The binder covers a largely helical surface of a transglycosylase from Bacillaceae. One stretch of this surface comes from the middle of the target's sequence and another from its C-terminal end, and together they present leucine, isoleucine and aromatic side chains among many lysines and arginines.

Target sequence: MTEFKCEVCATELSTELIQTEKKYDIDVAYVDCPECDNRFNMMFDNKDTIRIKNKIKKVKEIEHYLQLQLYREMLLVEDEYYRQTYNDLPVEEKELIGEYQSDIDKQKLKEYNRAIKDKRYDFKDLLRLM

The starting design is a minibinder of 88 residues: DSKYSLNNLTEADIDELDATFERLLFSDDSLYRRGATVMYMSALGVILNPDDDALRQGLFQTIAGIADYAQAGDRDGLRALVEEAEAQ

A model of the two together, with the target as the first chain:
């Protein structure tokens, strides 16, 4: 919940008081102060600003999806480094140690795979927009 | 020559491309995961460049080519295309 104050009477105002109207093909978000009845226009949107806001939201979602892929790949590349280090050990040491034991954080890998799977359907939407 | 066309992309084609993308995205083979990333970034490039038909066609050909190679099991073709796309 976001709070702000009426500039006239200092009454605390909540975002729950926000109302909307459409005038001149402009969507106006406003608050009527419950104490002094002054109206405060807070946001003005038309087709253009809404379209741009929706594009910004989509770009942020795409960025998050790519960050998830990056974090998954970072776990995998760390494991690859230690696997190659193991592969380069002398045969005598490999026989003593046995098979390579991955120390990858399996819980984090599982979390990233789940999050990526939940977002993968964005690709289908991209294909439909072509 | 690919079976997929940007100018004639059907819902069945979309379903098939998406299924191929998912298979590559969750593959144990890092080349296949790189292929999925190239497919995704190429698709985004098509959407973000509505007025550049030559670019859109080239990016779509990359998507379709990766799908074609992956579906055929042609790992060498896939590698060549992925490496070419990543060099950009």
């Amino acid at each position: 919940m976001t709070e702000f104050k009426c500039e006239v009477c200092a009454t605390e105002l909540s975002t729950e008081l926000i109302q909307t109207e459409k005038k001149y093909d402009i969507d106006v978000a406003y608050v009527d102060c419950p104490e002094c009845d002054n109206r405060f226009n807070m946001m003005f949107d038309n087709k253009d600003t809404i379209r741009i806001k929706n594009k910004i939201k989509k770009v942020k979602e795409i960025e998050h999806y790519l960050q998830l892929q990056l974090y998954r790949e970072m776990l995998l590349v760390e494991d690859e480094y230690y696997r190659q280090t193991y592969n380069d050990l002398p045969v005598e040491e490999k026989e003593l140690i046995g098979e390579y034991q991955s120390d990858i954080d399996k819980q984090k890998l599982k979390e990233y795979n789940r999050a990526i799977k939940d977002k993968r359907y964005d690709f289908k939407d991209l294909l439909r927009l072509m | 020559d690919s079976k997929y066309s940007l100018n004639n992309l059907t819902e069945a084609d979309i379903d098939e491309l998406d299924a191929t993308f998912e298979r590559l995205l969750f593959s144990d083979d890092s080349l296949y995961r790189r292929g999925a990333t190239v497919m995704y970034m190429s698709a985004l490039g098509v959407i973000l460049n509505p007025d550049d038909d030559a670019l859109r066609q080239g990016l779509f050909q990359t998507i379709a080519g990766i799908a074609d190679y992956a579906q055929a099991g042609d790992r060498d073709g896939l590698r060549a295309l992925v490496e070419e796309a990543e060099a950009q």

Helix 1 of the binder runs along the C-terminal stretch, from target N113 to R128. Helix 2 spans both stretches, touching target residues from I62 to L76 and from F123 to M130. All structures and binding effects described here are computational predictions, not measurements. Each step edits the parent, meaning the best design so far.

## Step 1: F21M

Relative to the parent, F21M seems to leave predicted complex formation unaffected. Binder F21, in helix 1, rests against target F123, and methionine keeps that contact, although binder Y40 loses touch with target L66. A flexible nonpolar chain can apparently stand in for the ring. The edit is not carried forward.

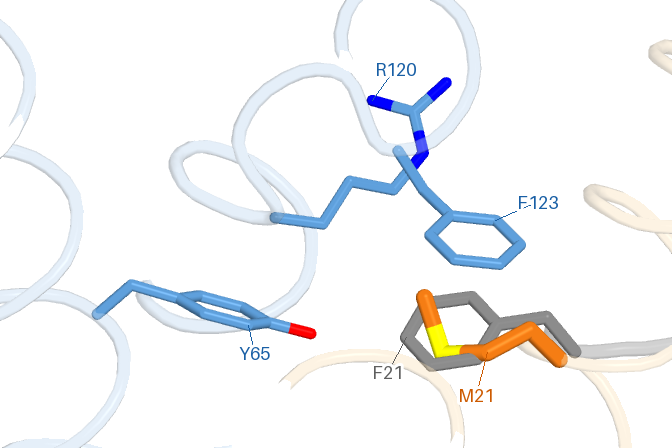
F21M beside target Y65, R120 and F123, with the old side chain in gray, the new one in orange and target residues in blue. Each close-up shows one of several predicted models, with close polar atoms joined by dashes; a bond that most other predictions lack is treated as absent in the text.

## Step 2: L25Y

The change is L25Y, and the computed verdict is that it destabilizes binding. In the parent, this helix 1 leucine has a backbone hydrogen bond to target R72. The variant cannot be placed reliably on the target, so its contacts are unknown. Since tyrosine offers the same backbone, the larger side chain is the likely difficulty. L25 stays.

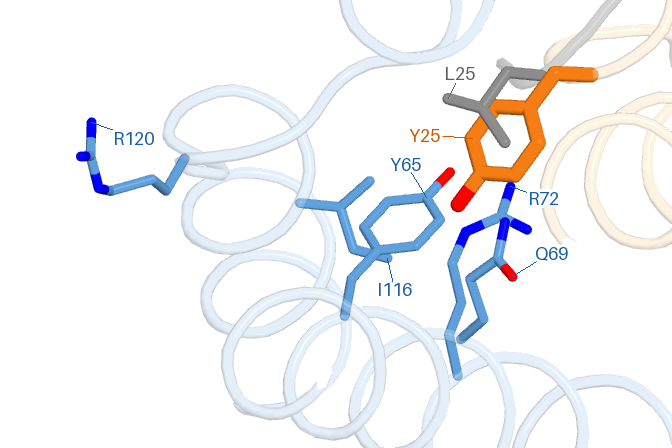
L25Y with target Y65, Q69, R72, I116 and R120.

## Step 3: E11Y+F26I

When E11Y+F26I is modeled, the complex is destabilized. Both positions lie in helix 1, where E11 forms a salt bridge with target R128 and F26 lies against target N113 and K117. The edits remove a complementary charge and a broad ring, and no dependable arrangement of the complex emerges. Either loss could be responsible, and neither edit is kept.

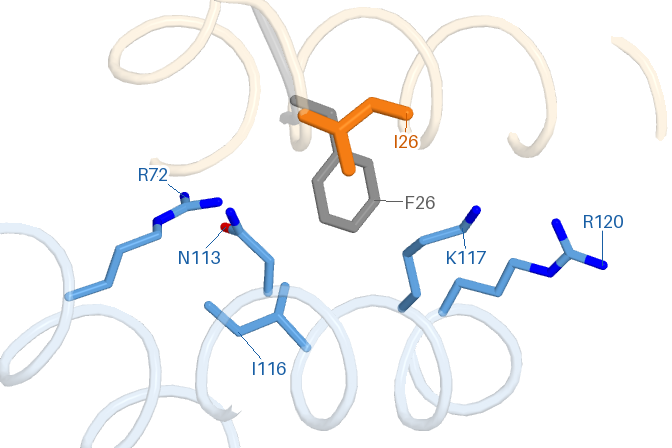
F26I with target R72, N113, I116, K117 and R120.

## Step 4: R56D

Under R56D, the predicted affinity does not appreciably move. Binder R56, in helix 3, only grazes target M130, and aspartate makes no lasting contact with the target. Even a charge reversal seems to matter little this far out on the rim. The parent is unchanged.

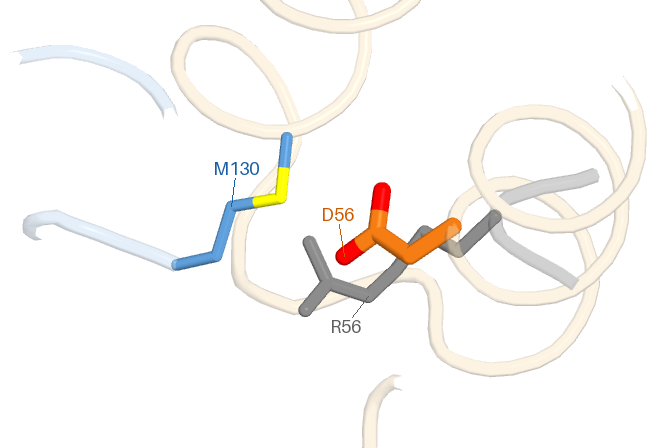
R56D with target M130.

## Step 5: F26E

Compared with the parent, F26E is predicted to disfavor complex formation. A glutamate near target K117 might offer a salt bridge, but the model finds no convincing bound position for this variant. The parent's ring covers target N113 and K117, and a lysine has a long hydrocarbon stem as well as a charge. Nonpolar packing is plausibly worth more here than charge pairing, and the edit is dropped.

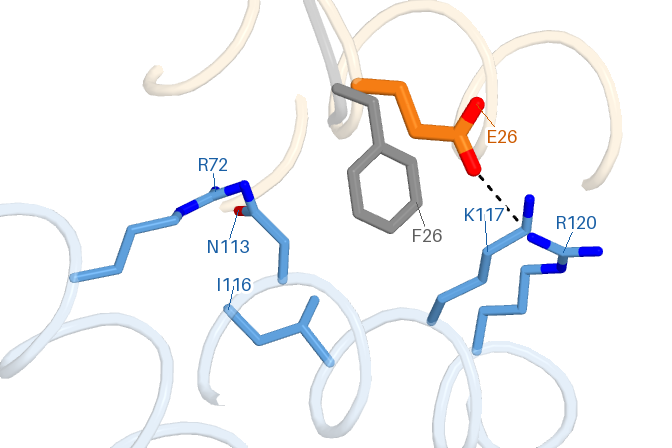
F26E with target R72, N113, I116, K117 and R120.

## Step 6: I14M

For I14M, the computed verdict is neutral for binding. Binder I14, in helix 1, nestles among target K124, L127 and R128. Methionine keeps L127 and R128 but gives up K124, which now forms a salt bridge with binder E11. The loss and the gain may offset each other. The parent keeps isoleucine.

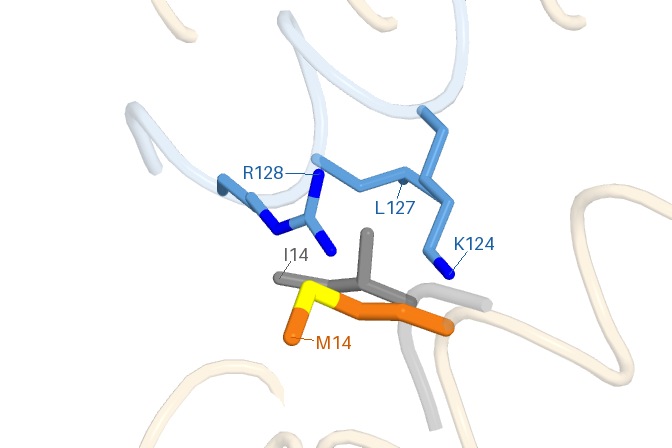
I14M with target K124, L127 and R128.

## Step 7: I14W

Modeling I14W gives a less stable complex. The variant's placement is too uncertain to show what becomes of the contacts with target K124, L127 and R128. Given that methionine is tolerated, a reasonable inference is that the rigid indole is too bulky for a space that a flexible chain can fit. The edit is set aside.

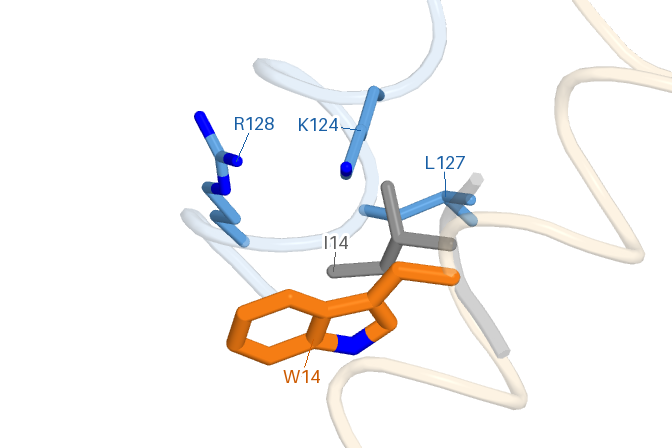
I14W with target K124, L127 and R128.

## Step 8: I14T

Under I14T, the expected affinity stays about level. Threonine is branched like isoleucine, though smaller and more polar, and it still touches target K124 and L127 while losing R128. Isoleucine, methionine and threonine all reach target L127, which suggests that this is the contact to preserve. The parent stands.

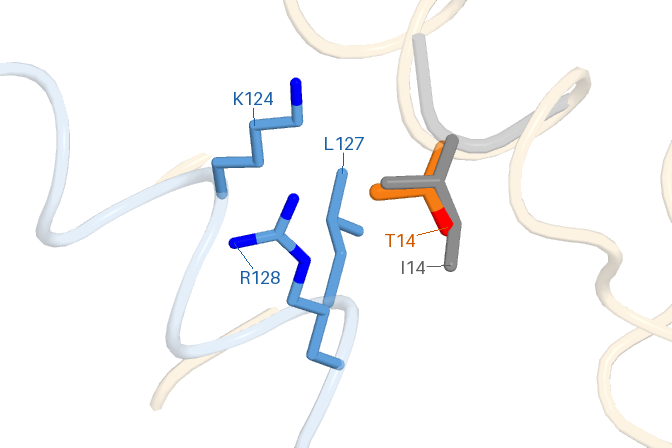
I14T with target K124, L127 and R128.

## Step 9: I14R+L17N

Relative to the parent, I14R+L17N appears in the model to disfavor complex formation. Both original helix 1 side chains lean on target L127, whereas the variant has no well-defined bound structure. Arginine brings positive charge toward target K124 and R128, and asparagine puts a polar amide beside a leucine. Either could hurt, but this step cannot separate them. Both are discarded.

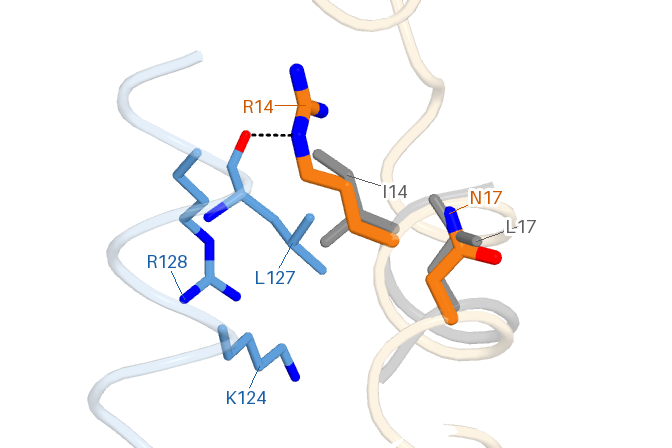
I14R+L17N with target K124, L127 and R128.

## Step 10: L44W

The edit is L44W, and the prediction is that it stabilizes binding. In helix 2, L44 touches only target I62. Tryptophan keeps that contact and extends to target K58 and L126, bridging both stretches of the site. Nearby, binder M41 gains target I62, while binder Y40 loses target L66 and F123. The broad indole probably covers nonpolar surface that leucine cannot reach. This variant becomes the parent.

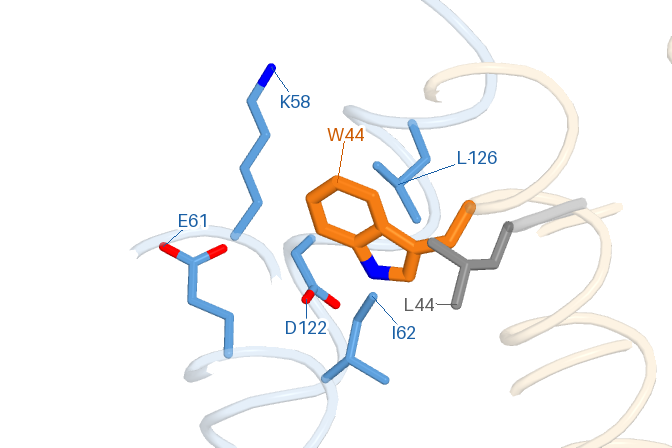
L44W with target K58, E61, I62, D122 and L126.

## Step 11: F26M+I47V

When F26M+I47V is modeled, the complex loses stability. In the new parent, binder F26 meets target N113, I116 and K117, but methionine here retains only N113. In helix 2, shortening I47 to valine preserves contact with target L126 and L129 and forfeits M130. Packing thins at both positions, so neither edit can take the blame alone. The pair is not kept.

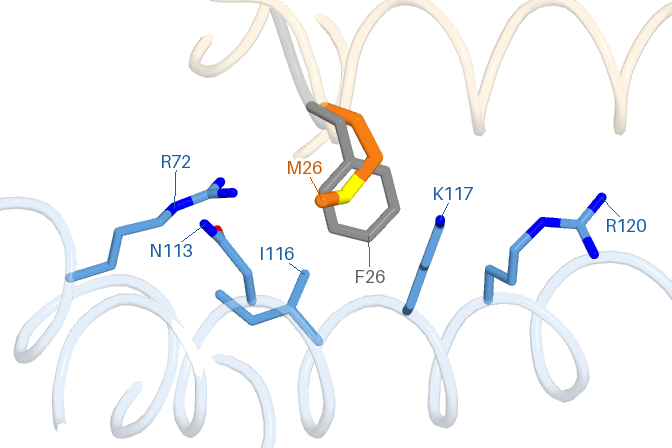
F26M with target R72, N113, I116, K117 and R120.

## Step 12: F21R+F26T

Under F21R+F26T, the predicted affinity moves sharply downward. Binder F21 sits among target Y65, R120 and F123 in the parent, and binder F26 covers target N113, I116 and K117. With both rings gone from helix 1, the model cannot settle on a binding arrangement. Arginine may be repelled by target R120, and threonine may be too short to replace a ring, though their separate effects are unknown. The parent is retained.

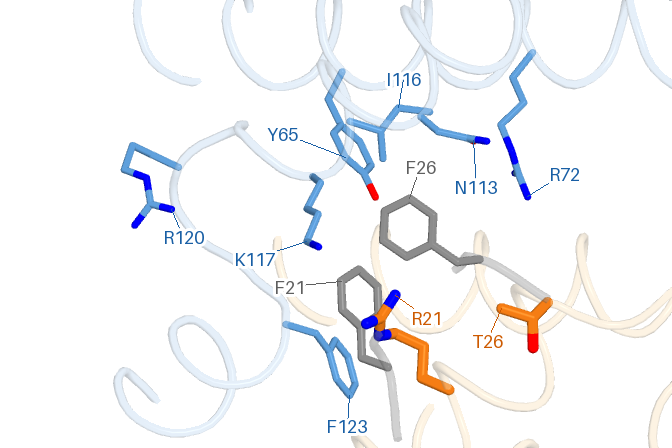
F21R+F26T with target Y65, R72, N113, I116, K117, R120 and F123.

## Step 13: D18M+T62I

Against the parent, D18M+T62I seems to leave modeled complex formation much as it is. Binder D18, in helix 1, has a salt bridge and a backbone hydrogen bond with target R120, and it touches target K124. Methionine exchanges the polar links for packing along target R120, Y121, F123 and K124. Binder position 62, in helix 3, makes no persistent target contact as either residue. The pair is not adopted.

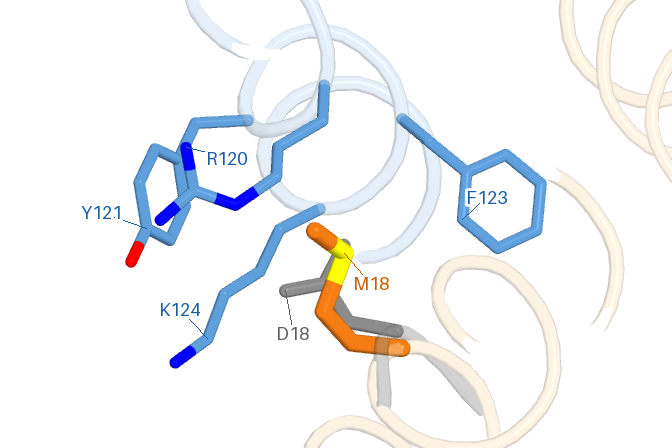
D18M, from D18M+T62I, with target R120, Y121, F123 and K124.

## Step 14: D18M

For D18M alone, the computed verdict is neutral for binding. Methionine again lies along target R120, Y121, F123 and K124, so the added packing seems roughly to repay the lost salt bridge. The comparison also suggests that T62I contributes little in step 13. The parent still carries only L44W.

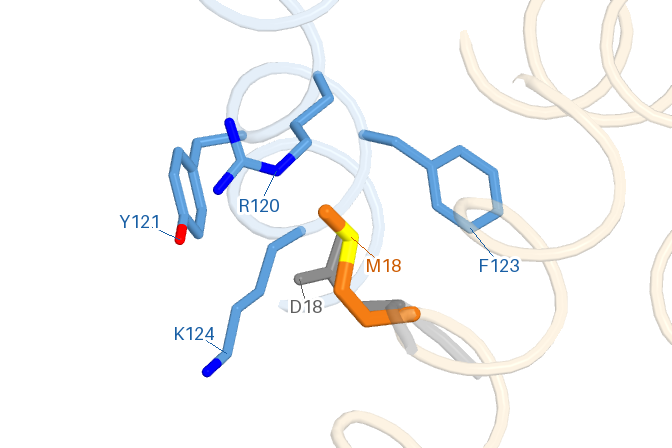
D18M with target R120, Y121, F123 and K124.

## Step 15: D18M+F26M

When D18M+F26M is modeled, the complex is stabilized. Binder M18 rests on target R120 and K124 in place of the aspartate's polar links, and binder M26 keeps target N113 and K117 while losing I116. Helix 2 gains contacts too: T37 packs against target Y65 and hydrogen bonds to it, and W44 reaches target E61.

D18M alone is neutral, and F26M with I47V is unfavorable, so the credit goes to the pair. The binder may seat itself a little differently, but the contacts at the edited positions do not explain the gain. Both edits pass into the parent.

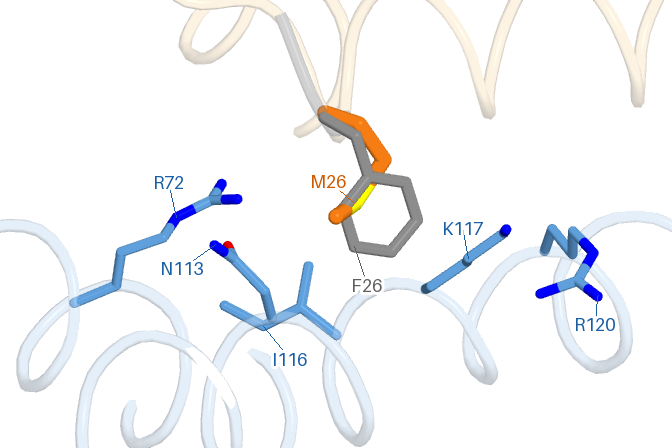
F26M, from D18M+F26M, with target R72, N113, I116, K117 and R120.

## Step 16: R33K

Under R33K, the computed affinity falls steeply. Binder R33, in helix 2, forms a salt bridge with target E73 despite lying near the like charge of target R72. Lysine keeps the positive charge, yet the variant yields no trustworthy bound structure. Arginine's longer reach and flat, hydrogen-bonding guanidinium group may be needed to engage E73 in this setting. The parent keeps R33.

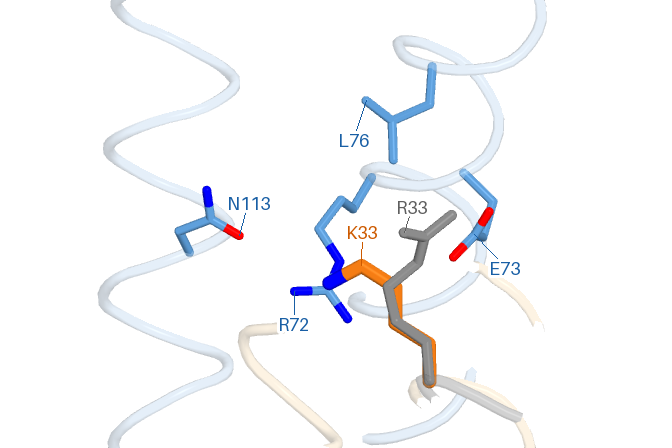
R33K, laid onto the parent's pose, with target R72, E73, L76 and N113.

## What this target wants from a binder

The best design carries D18M+F26M+L44W and is predicted to bind far better than the starting design, with a confidently modeled interface.

Final sequence: DSKYSLNNLTEADIDELMATFERLLMSDDSLYRRGATVMYMSAWGVILNPDDDALRQGLFQTIAGIADYAQAGDRDGLRALVEEAEAQ

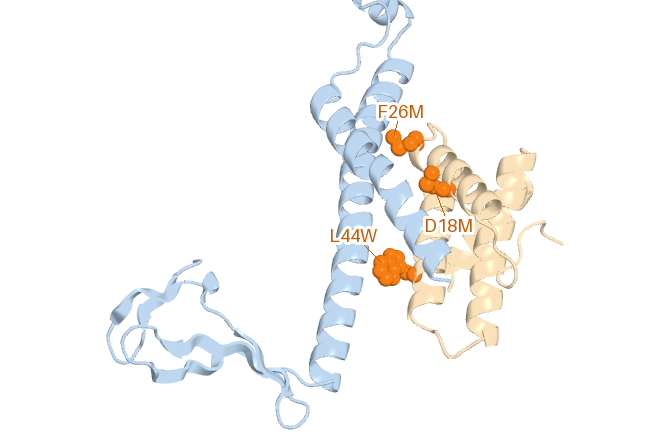
The whole final complex, with the target in pale blue, the binder in pale orange and the side chains changed by D18M+F26M+L44W as orange spheres.

The predictions favor nonpolar packing from helices 1 and 2, even against the target's lysines and arginines. On helix 2, they favor tryptophan at binder position 44, spanning target K58, E61, I62 and L126, and arginine at position 33, paired with target E73. Binder M39, A43, V46 and I47 cover the nonpolar patch from target F123 to M130, although none is tested alone.

On helix 1, they favor methionines at 18 and 26 together. Position 21 accepts phenylalanine or methionine against target F123, and position 14 accepts a moderately sized side chain that reaches target L127. Binder E11, D15 and E22 supply salt bridges to the basic residues along this face.

The predictions argue against tryptophan at binder position 14, tyrosine at 25, glutamate at 26 and especially lysine at 33. They also disfavor replacing the nonpolar pairs at 14 and 17, or at 21 and 26, with an arginine and a small polar residue.